Engineer: What surface does this nanobody cover on its target, a periplasmic protein from Neisseria bacilliformis?

The target sequence is MNKKTALLTALVLAASVHAAQAKDIKIQENSAGLPAPLTQNLANTAVSMGVQEPLTIKKSGEGVSISGSNATRCNIKLNDGKIAGVSCK

The starting nanobody is QVQLVESGGGLVQAGGSLRLSCAASGFTFPIFVMAWYRQAPGKEREWVAAINVGDGSTKYADSVKGRFTISRDNAKNTVYLQMNSLKPEDTAVYYCYVGPQENYWGQGTQVTVSA

Predicted starting complex, target first:
Amino acid sequence: MNKKTALLTALVLAASVHAAQAKDIKIQENSAGLPAPLTQNLANTAVSMGVQEPLTIKKSGEGVSISGSNATRCNIKLNDGKIAGVSCK
Amino acid sequence: QVQLVESGGGLVQAGGSLRLSCAASGFTFPIFVMAWYRQAPGKEREWVAAINVGDGSTKYADSVKGRFTISRDNAKNTVYLQMNSLKPEDTAVYYCYVGPQENYWGQGTQVTVSA
Repeated sequence: MNKKTALLTALVLAASVHAAQAKDIKIQENSAGLPAPLTQNLANTAVSMGVQEPLTIKKSGEGVSISGSNATRCNIKLNDGKIAGVSCK
Repeated sequence: QVQLVESGGGLVQAGGSLRLSCAASGFTFPIFVMAWYRQAPGKEREWVAAINVGDGSTKYADSVKGRFTISRDNAKNTVYLQMNSLKPEDTAVYYCYVGPQENYWGQGTQVTVSA
């Protein structure tokens, strides 16, 4: 039983099972100073609500403000490092 | 166990209508966004419409504004895409998306619009 092969298989299966598209969301500015996994979720949130890349992420109160190349702007509230609310105009 | 069940795709003539459904179940975390994406042959997946689960606000890609309507039922874990005035360029596989705490995609439902 080869643990390295099983690990590589698990990574491929995880990507396939979730049907997640590994997409590099272009961030031109990020001044929020948050951990990378949370930053990815914040970027995904804004894009899924129609903010167009490249993104600008700024600290805003307990969360972030995210804007991009179009008019849509999202304010995302965080609580204990987790998304607690989304408001996009 | 997380499930996204899409339905409502099919073949329709230009000018016609279809209503897509996506039922989400088995989530153990809050859902903030439900959205529709589509992928036409030879093109990259593109965003179509989204609904904010919390406040019910909606957003649309310019290419579908005035023709498509995203909505949500009272259970709030099923989203619909009403597609009116369909054009051949709307032909694509339509994918339901749920996120962003974990990003889940449905298997897709084919929409084909004939001239």

Analyst: It covers a helix carrying N44, T45, S48 and M49, and the neighbouring stretch from I83 to V86. Numbering is sequential along each chain, not an antibody scheme. Every structure and outcome here is computed, and none has experimental support.

Engineer: What does the binder gain or lose from N52Y in CDR2 with E102D in CDR3?

Analyst: Predicted affinity falls sharply. N52 rests against target M49 and hydrogen-bonds to the V86 backbone, while E102 has no stable partner. The mutant cannot be placed reliably, so its contacts are unknown.

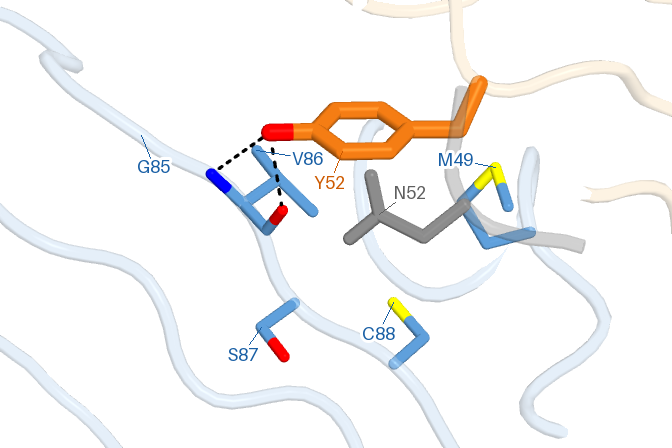
N52Y near target M49 and G85 to C88, with the old side chain gray, the new one orange and target residues blue. Here and below, any dashes link polar atoms that lie close in one sampled model; the text counts only contacts that most of the models share.

Engineer: And N52F alone?

Analyst: It comes out far behind in the prediction, again without a dependable pose. Phenylalanine is bulky and cannot make asparagine's side-chain hydrogen bonds, which may be why.

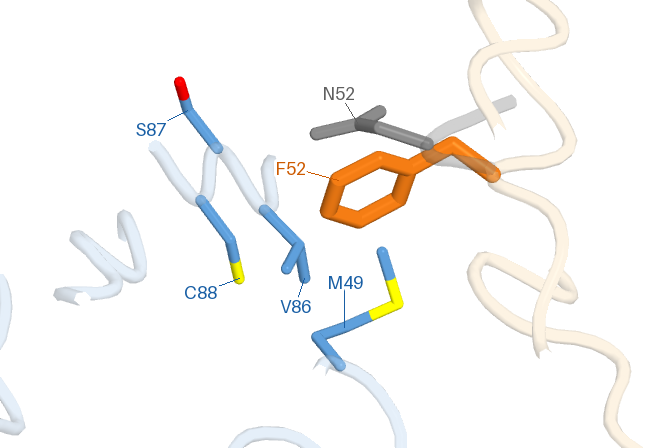
N52F with target M49, V86, S87 and C88.

Engineer: What about A35Y in CDR1?

Analyst: That is predicted to impair binding. Alanine only grazes target S48; tyrosine presses against it and hydrogen-bonds to T45. But the binder moves, and its framework W47 loses a hydrogen bond to the S48 backbone. The ring may displace better contacts than it adds.

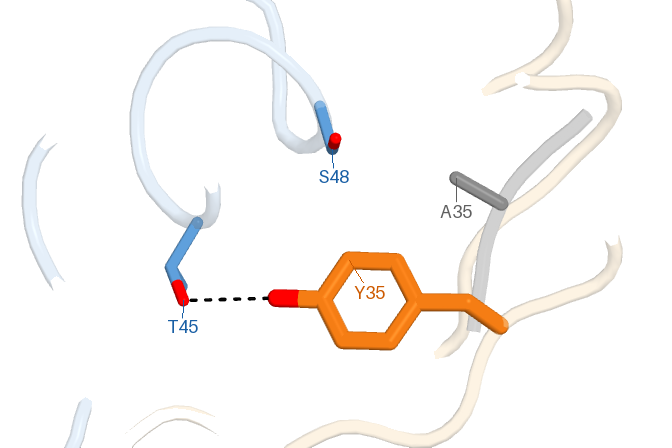
A35Y with target T45 and S48.

Engineer: How does N103K in CDR3 fare?

Analyst: Predicted affinity rises, making this mutant the running best. Both side chains lie against target N44, and although the pose shifts, the contacts don't explain the gain.

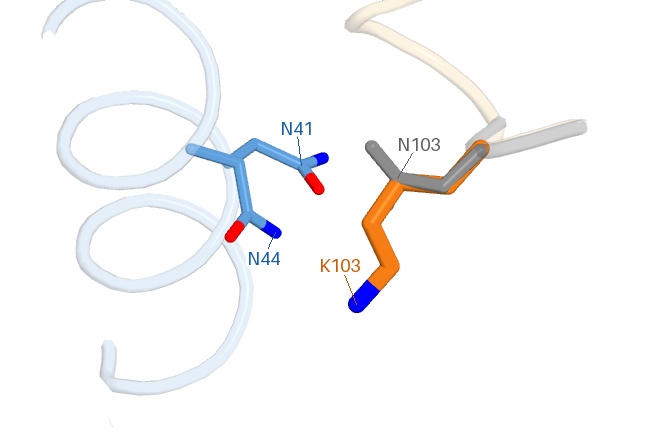
N103K with target N41 and N44.

Engineer: Suppose we add V33I in CDR1 and D55T in CDR2?

Analyst: The pair is predicted to be deleterious. Isoleucine keeps valine's contacts with target S48 and M49, and threonine brushes V86 where aspartate has no lasting contact. Neither change is an obvious cause.

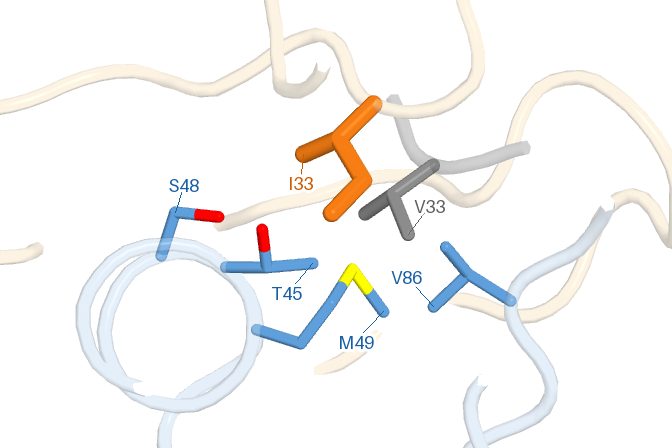
V33I with target T45, S48, M49 and V86.

Engineer: What of F32R in CDR1 with K59E in CDR2?

Analyst: This mutant falls far behind in the prediction and has no trustworthy pose. In the running best, F32 covers target I83 to V86 and K59 lies against K89. Arginine could be a poor match for that nonpolar stretch, but the charge reversal at 59 may also contribute.

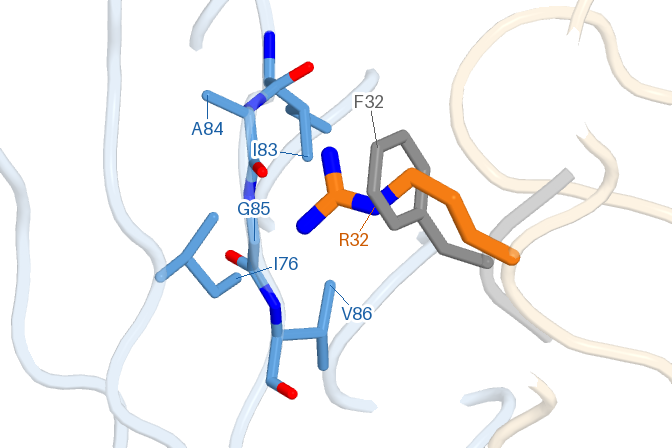
F32R with target I76 and I83 to V86.

Engineer: And D55T by itself?

Analyst: Predicted affinity falls. Threonine removes a negative charge, adds only a glancing touch on target V86, and shifts the pose. This replacement could therefore account for the setback when paired with V33I.

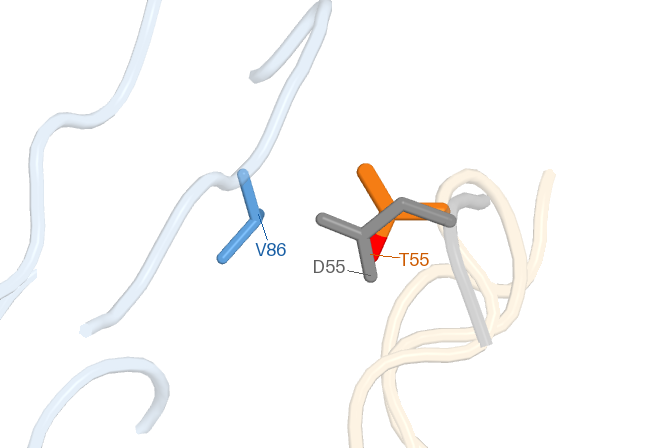
D55T with target V86.

Engineer: How about F32L with P100F in CDR3?

Analyst: They are predicted to improve binding, and both enter the running best. Leucine keeps only target I83 from phenylalanine's patch. Position 100 leaves T45 and I83 for N41, and its backbone hydrogen-bonds to N44. Removing proline may free the loop, though neither replacement can be credited separately.

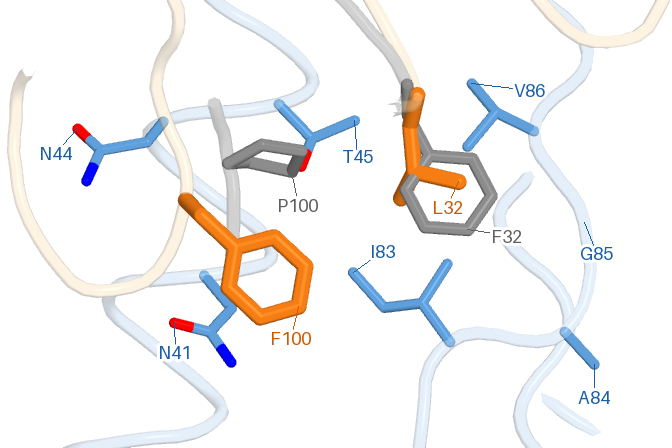
F32L and P100F with target N41, N44, T45 and I83 to V86.

Engineer: What happens with P30R and V33I, both in CDR1?

Analyst: The mutant comes out behind in the prediction. Position 30 has no persistent contact either way. Isoleucine keeps target M49 and trades S48 for T45 and V86, while binder F100 loses its hold on N41 and N44, a possible cost of the shifted pose.

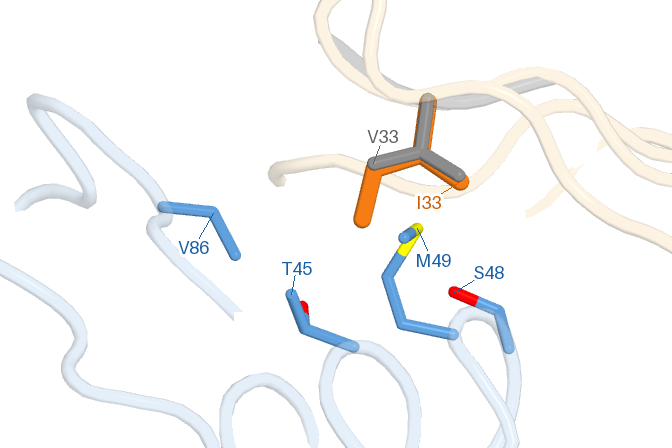
V33I with target T45, S48, M49 and V86.

Engineer: And V33I with F100A?

Analyst: This combination is predicted to be beneficial and becomes the running best. Isoleucine keeps target M49 but not S48, and alanine gives up N41 and N44, merely skimming I83. Meanwhile binder Q101 gains a hydrogen bond to the I83 backbone, and W47 regains its packing against S48. A small residue at 100 may let its neighbours settle, but its share is not isolated.

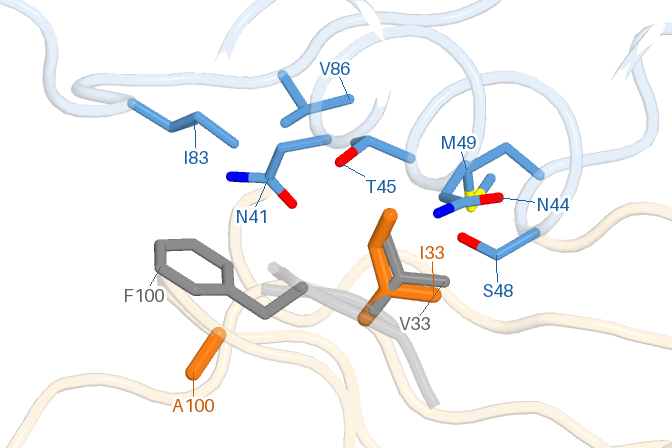
V33I and F100A with target N41, N44, T45, S48, M49, I83 and V86.

Engineer: What do N52F and K59W do together?

Analyst: Predicted affinity drops steeply, and no reliable pose emerges. Aromatic rings replace the side chains that meet target M49, V86 and K89. Given its earlier showing alone, N52F may be enough to explain this.

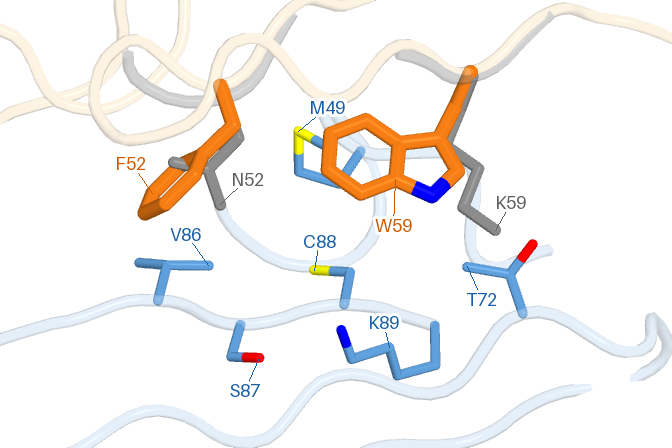
N52F and K59W with target M49, T72 and V86 to K89.

Engineer: What about Y97L and A100L in CDR3?

Analyst: They are predicted to impair binding severely. Tyrosine sits against target S48, which L97 hardly reaches. L100 meets T45 instead of grazing I83, and binder Q101 loses its backbone hydrogen bond to N41. Lost ring packing and a displaced loop could both matter.

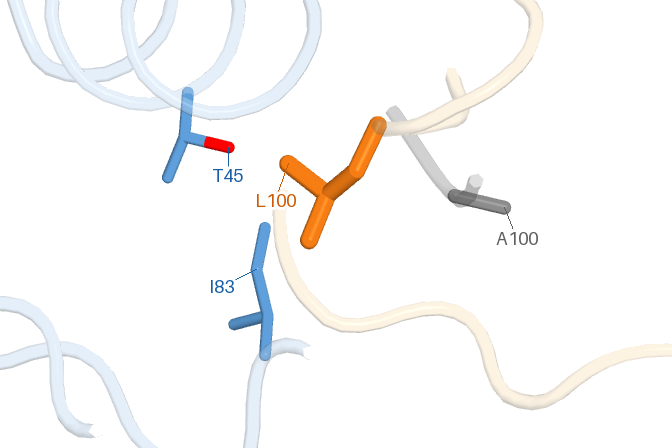
A100L with target T45 and I83.

Engineer: How does N52Q compare?

Analyst: It comes out behind in the prediction. Glutamine keeps target M49 and adds S87, but hydrogen-bonds to the backbone of C88 instead of V86. The same amide on a longer side chain seems to put the binder out of register.

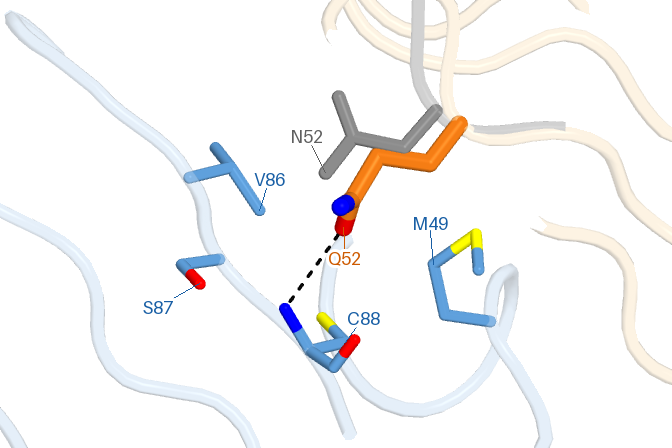
N52Q with target M49, V86, S87 and C88.

Engineer: And N52H?

Analyst: That is predicted to be roughly neutral, so the running best keeps asparagine. Histidine retains target M49 and the V86 backbone hydrogen bond, and also leans on V86. A ring is apparently acceptable if it preserves that bond.

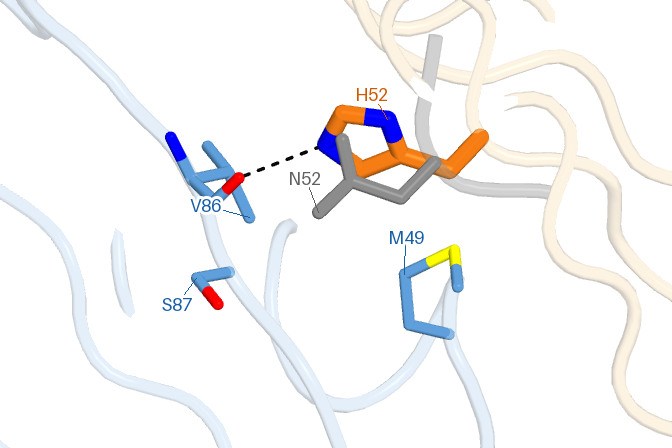
N52H with target M49, V86 and S87.

Engineer: What is the effect of K59I with K103R?

Analyst: Predicted affinity declines. Isoleucine adds target M49 and C88 to K89, and arginine lies against I25 and N44, where lysine by now only brushes N44. Yet binder Q101 loses its hydrogen bonds to N41 and I83, which the extra packing seemingly cannot offset.

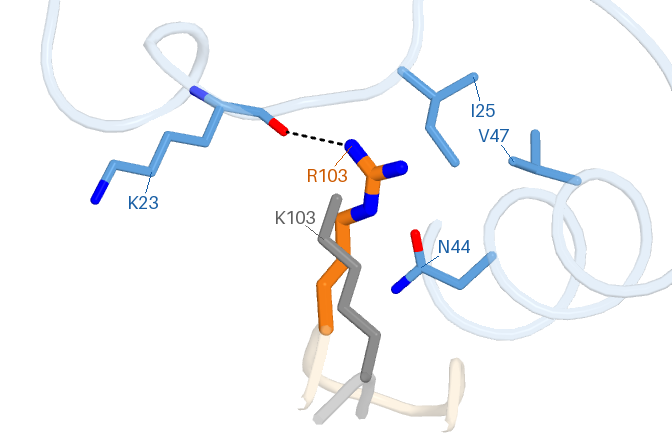
K103R with target K23, I25, N44 and V47.

Engineer: And Q101L with K103P, both in CDR3?

Analyst: These are predicted to be deleterious. Leucine keeps the main-chain bond to target N41 but loses glutamine's packing on K82 and I83 and its bond to the I83 backbone. Proline only skims N41 and N44. The missing amide is a plausible cause, though proline may also constrain the loop.

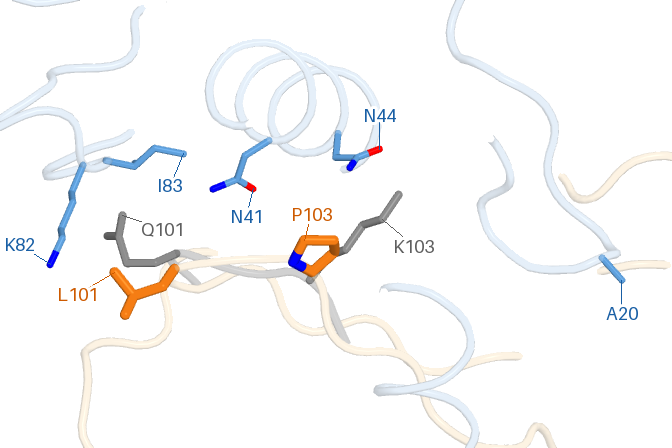
Q101L and K103P with target A20, N41, N44, K82 and I83.

Engineer: What about I51N in CDR2 with Y97A?

Analyst: The mutant trails in the prediction. Position 51 just touches target M49 either way, while alanine abandons tyrosine's contact with S48. Binder K103 now hydrogen-bonds to S48, apparently without making up for the ring, although I51N could also disturb the binder's own packing.

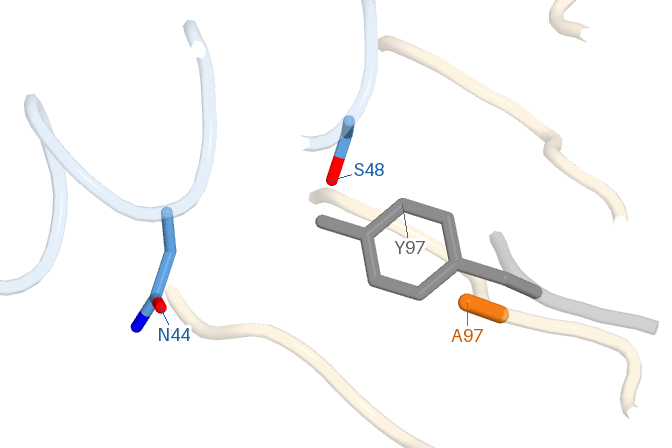
Y97A with target N44 and S48.

Engineer: How do N52G and Y97W fare?

Analyst: Predicted affinity falls a long way. Tryptophan keeps the contact with target S48, but glycine loses the V86 hydrogen bond and scarcely reaches M49. That loss fits the other results at 52, though tryptophan's part is unresolved.

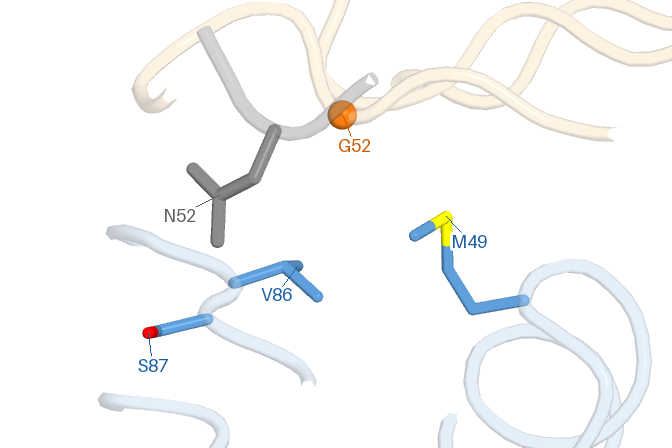
N52G with target M49, V86 and S87.

Engineer: Which design is best overall?

Analyst: The one with F32L, V33I, P100A and N103K relative to the start. It comes out far ahead of that design in the prediction, with a confidently modelled interface.

Its sequence is QVQLVESGGGLVQAGGSLRLSCAASGFTFPILIMAWYRQAPGKEREWVAAINVGDGSTKYADSVKGRFTISRDNAKNTVYLQMNSLKPEDTAVYYCYVGAQEKYWGQGTQVTVSA

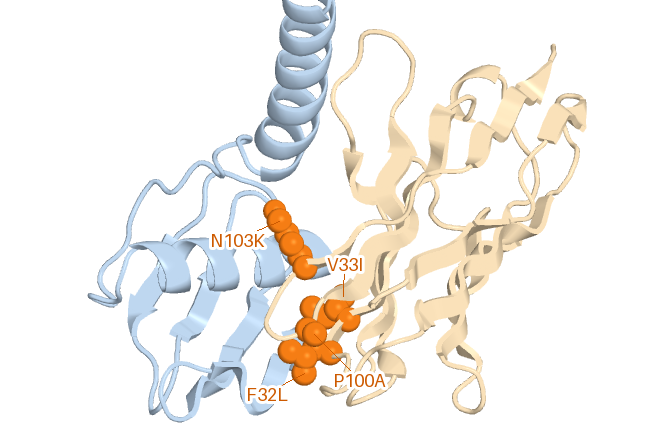
The final complex, with the target pale blue, the binder pale orange and side chains that differ from the start as orange spheres.

Engineer: So what does this target want from a binder?

Analyst: The predictions favor close packing around target S48 and M49, supplied by binder I33, W47, A50 and Y97, with aromatic rings kept at 47 and 97. They also favor hydrogen bonds to exposed target backbone: W47 to S48, asparagine or histidine at 52 to V86, and glutamine at 101 to I83. The main chain of Q101 holds target N41 as well.

Around that core, the best design has nonpolar L32 against target I83, a small residue at 100, lysines at 59 and 103, and framework E44 in a salt bridge with target K23. Several of these are judged only in combination. The predictions argue against tyrosine at 35, threonine at 55, side chains at 52 that cannot keep the V86 bond, and extra packing that costs existing hydrogen bonds.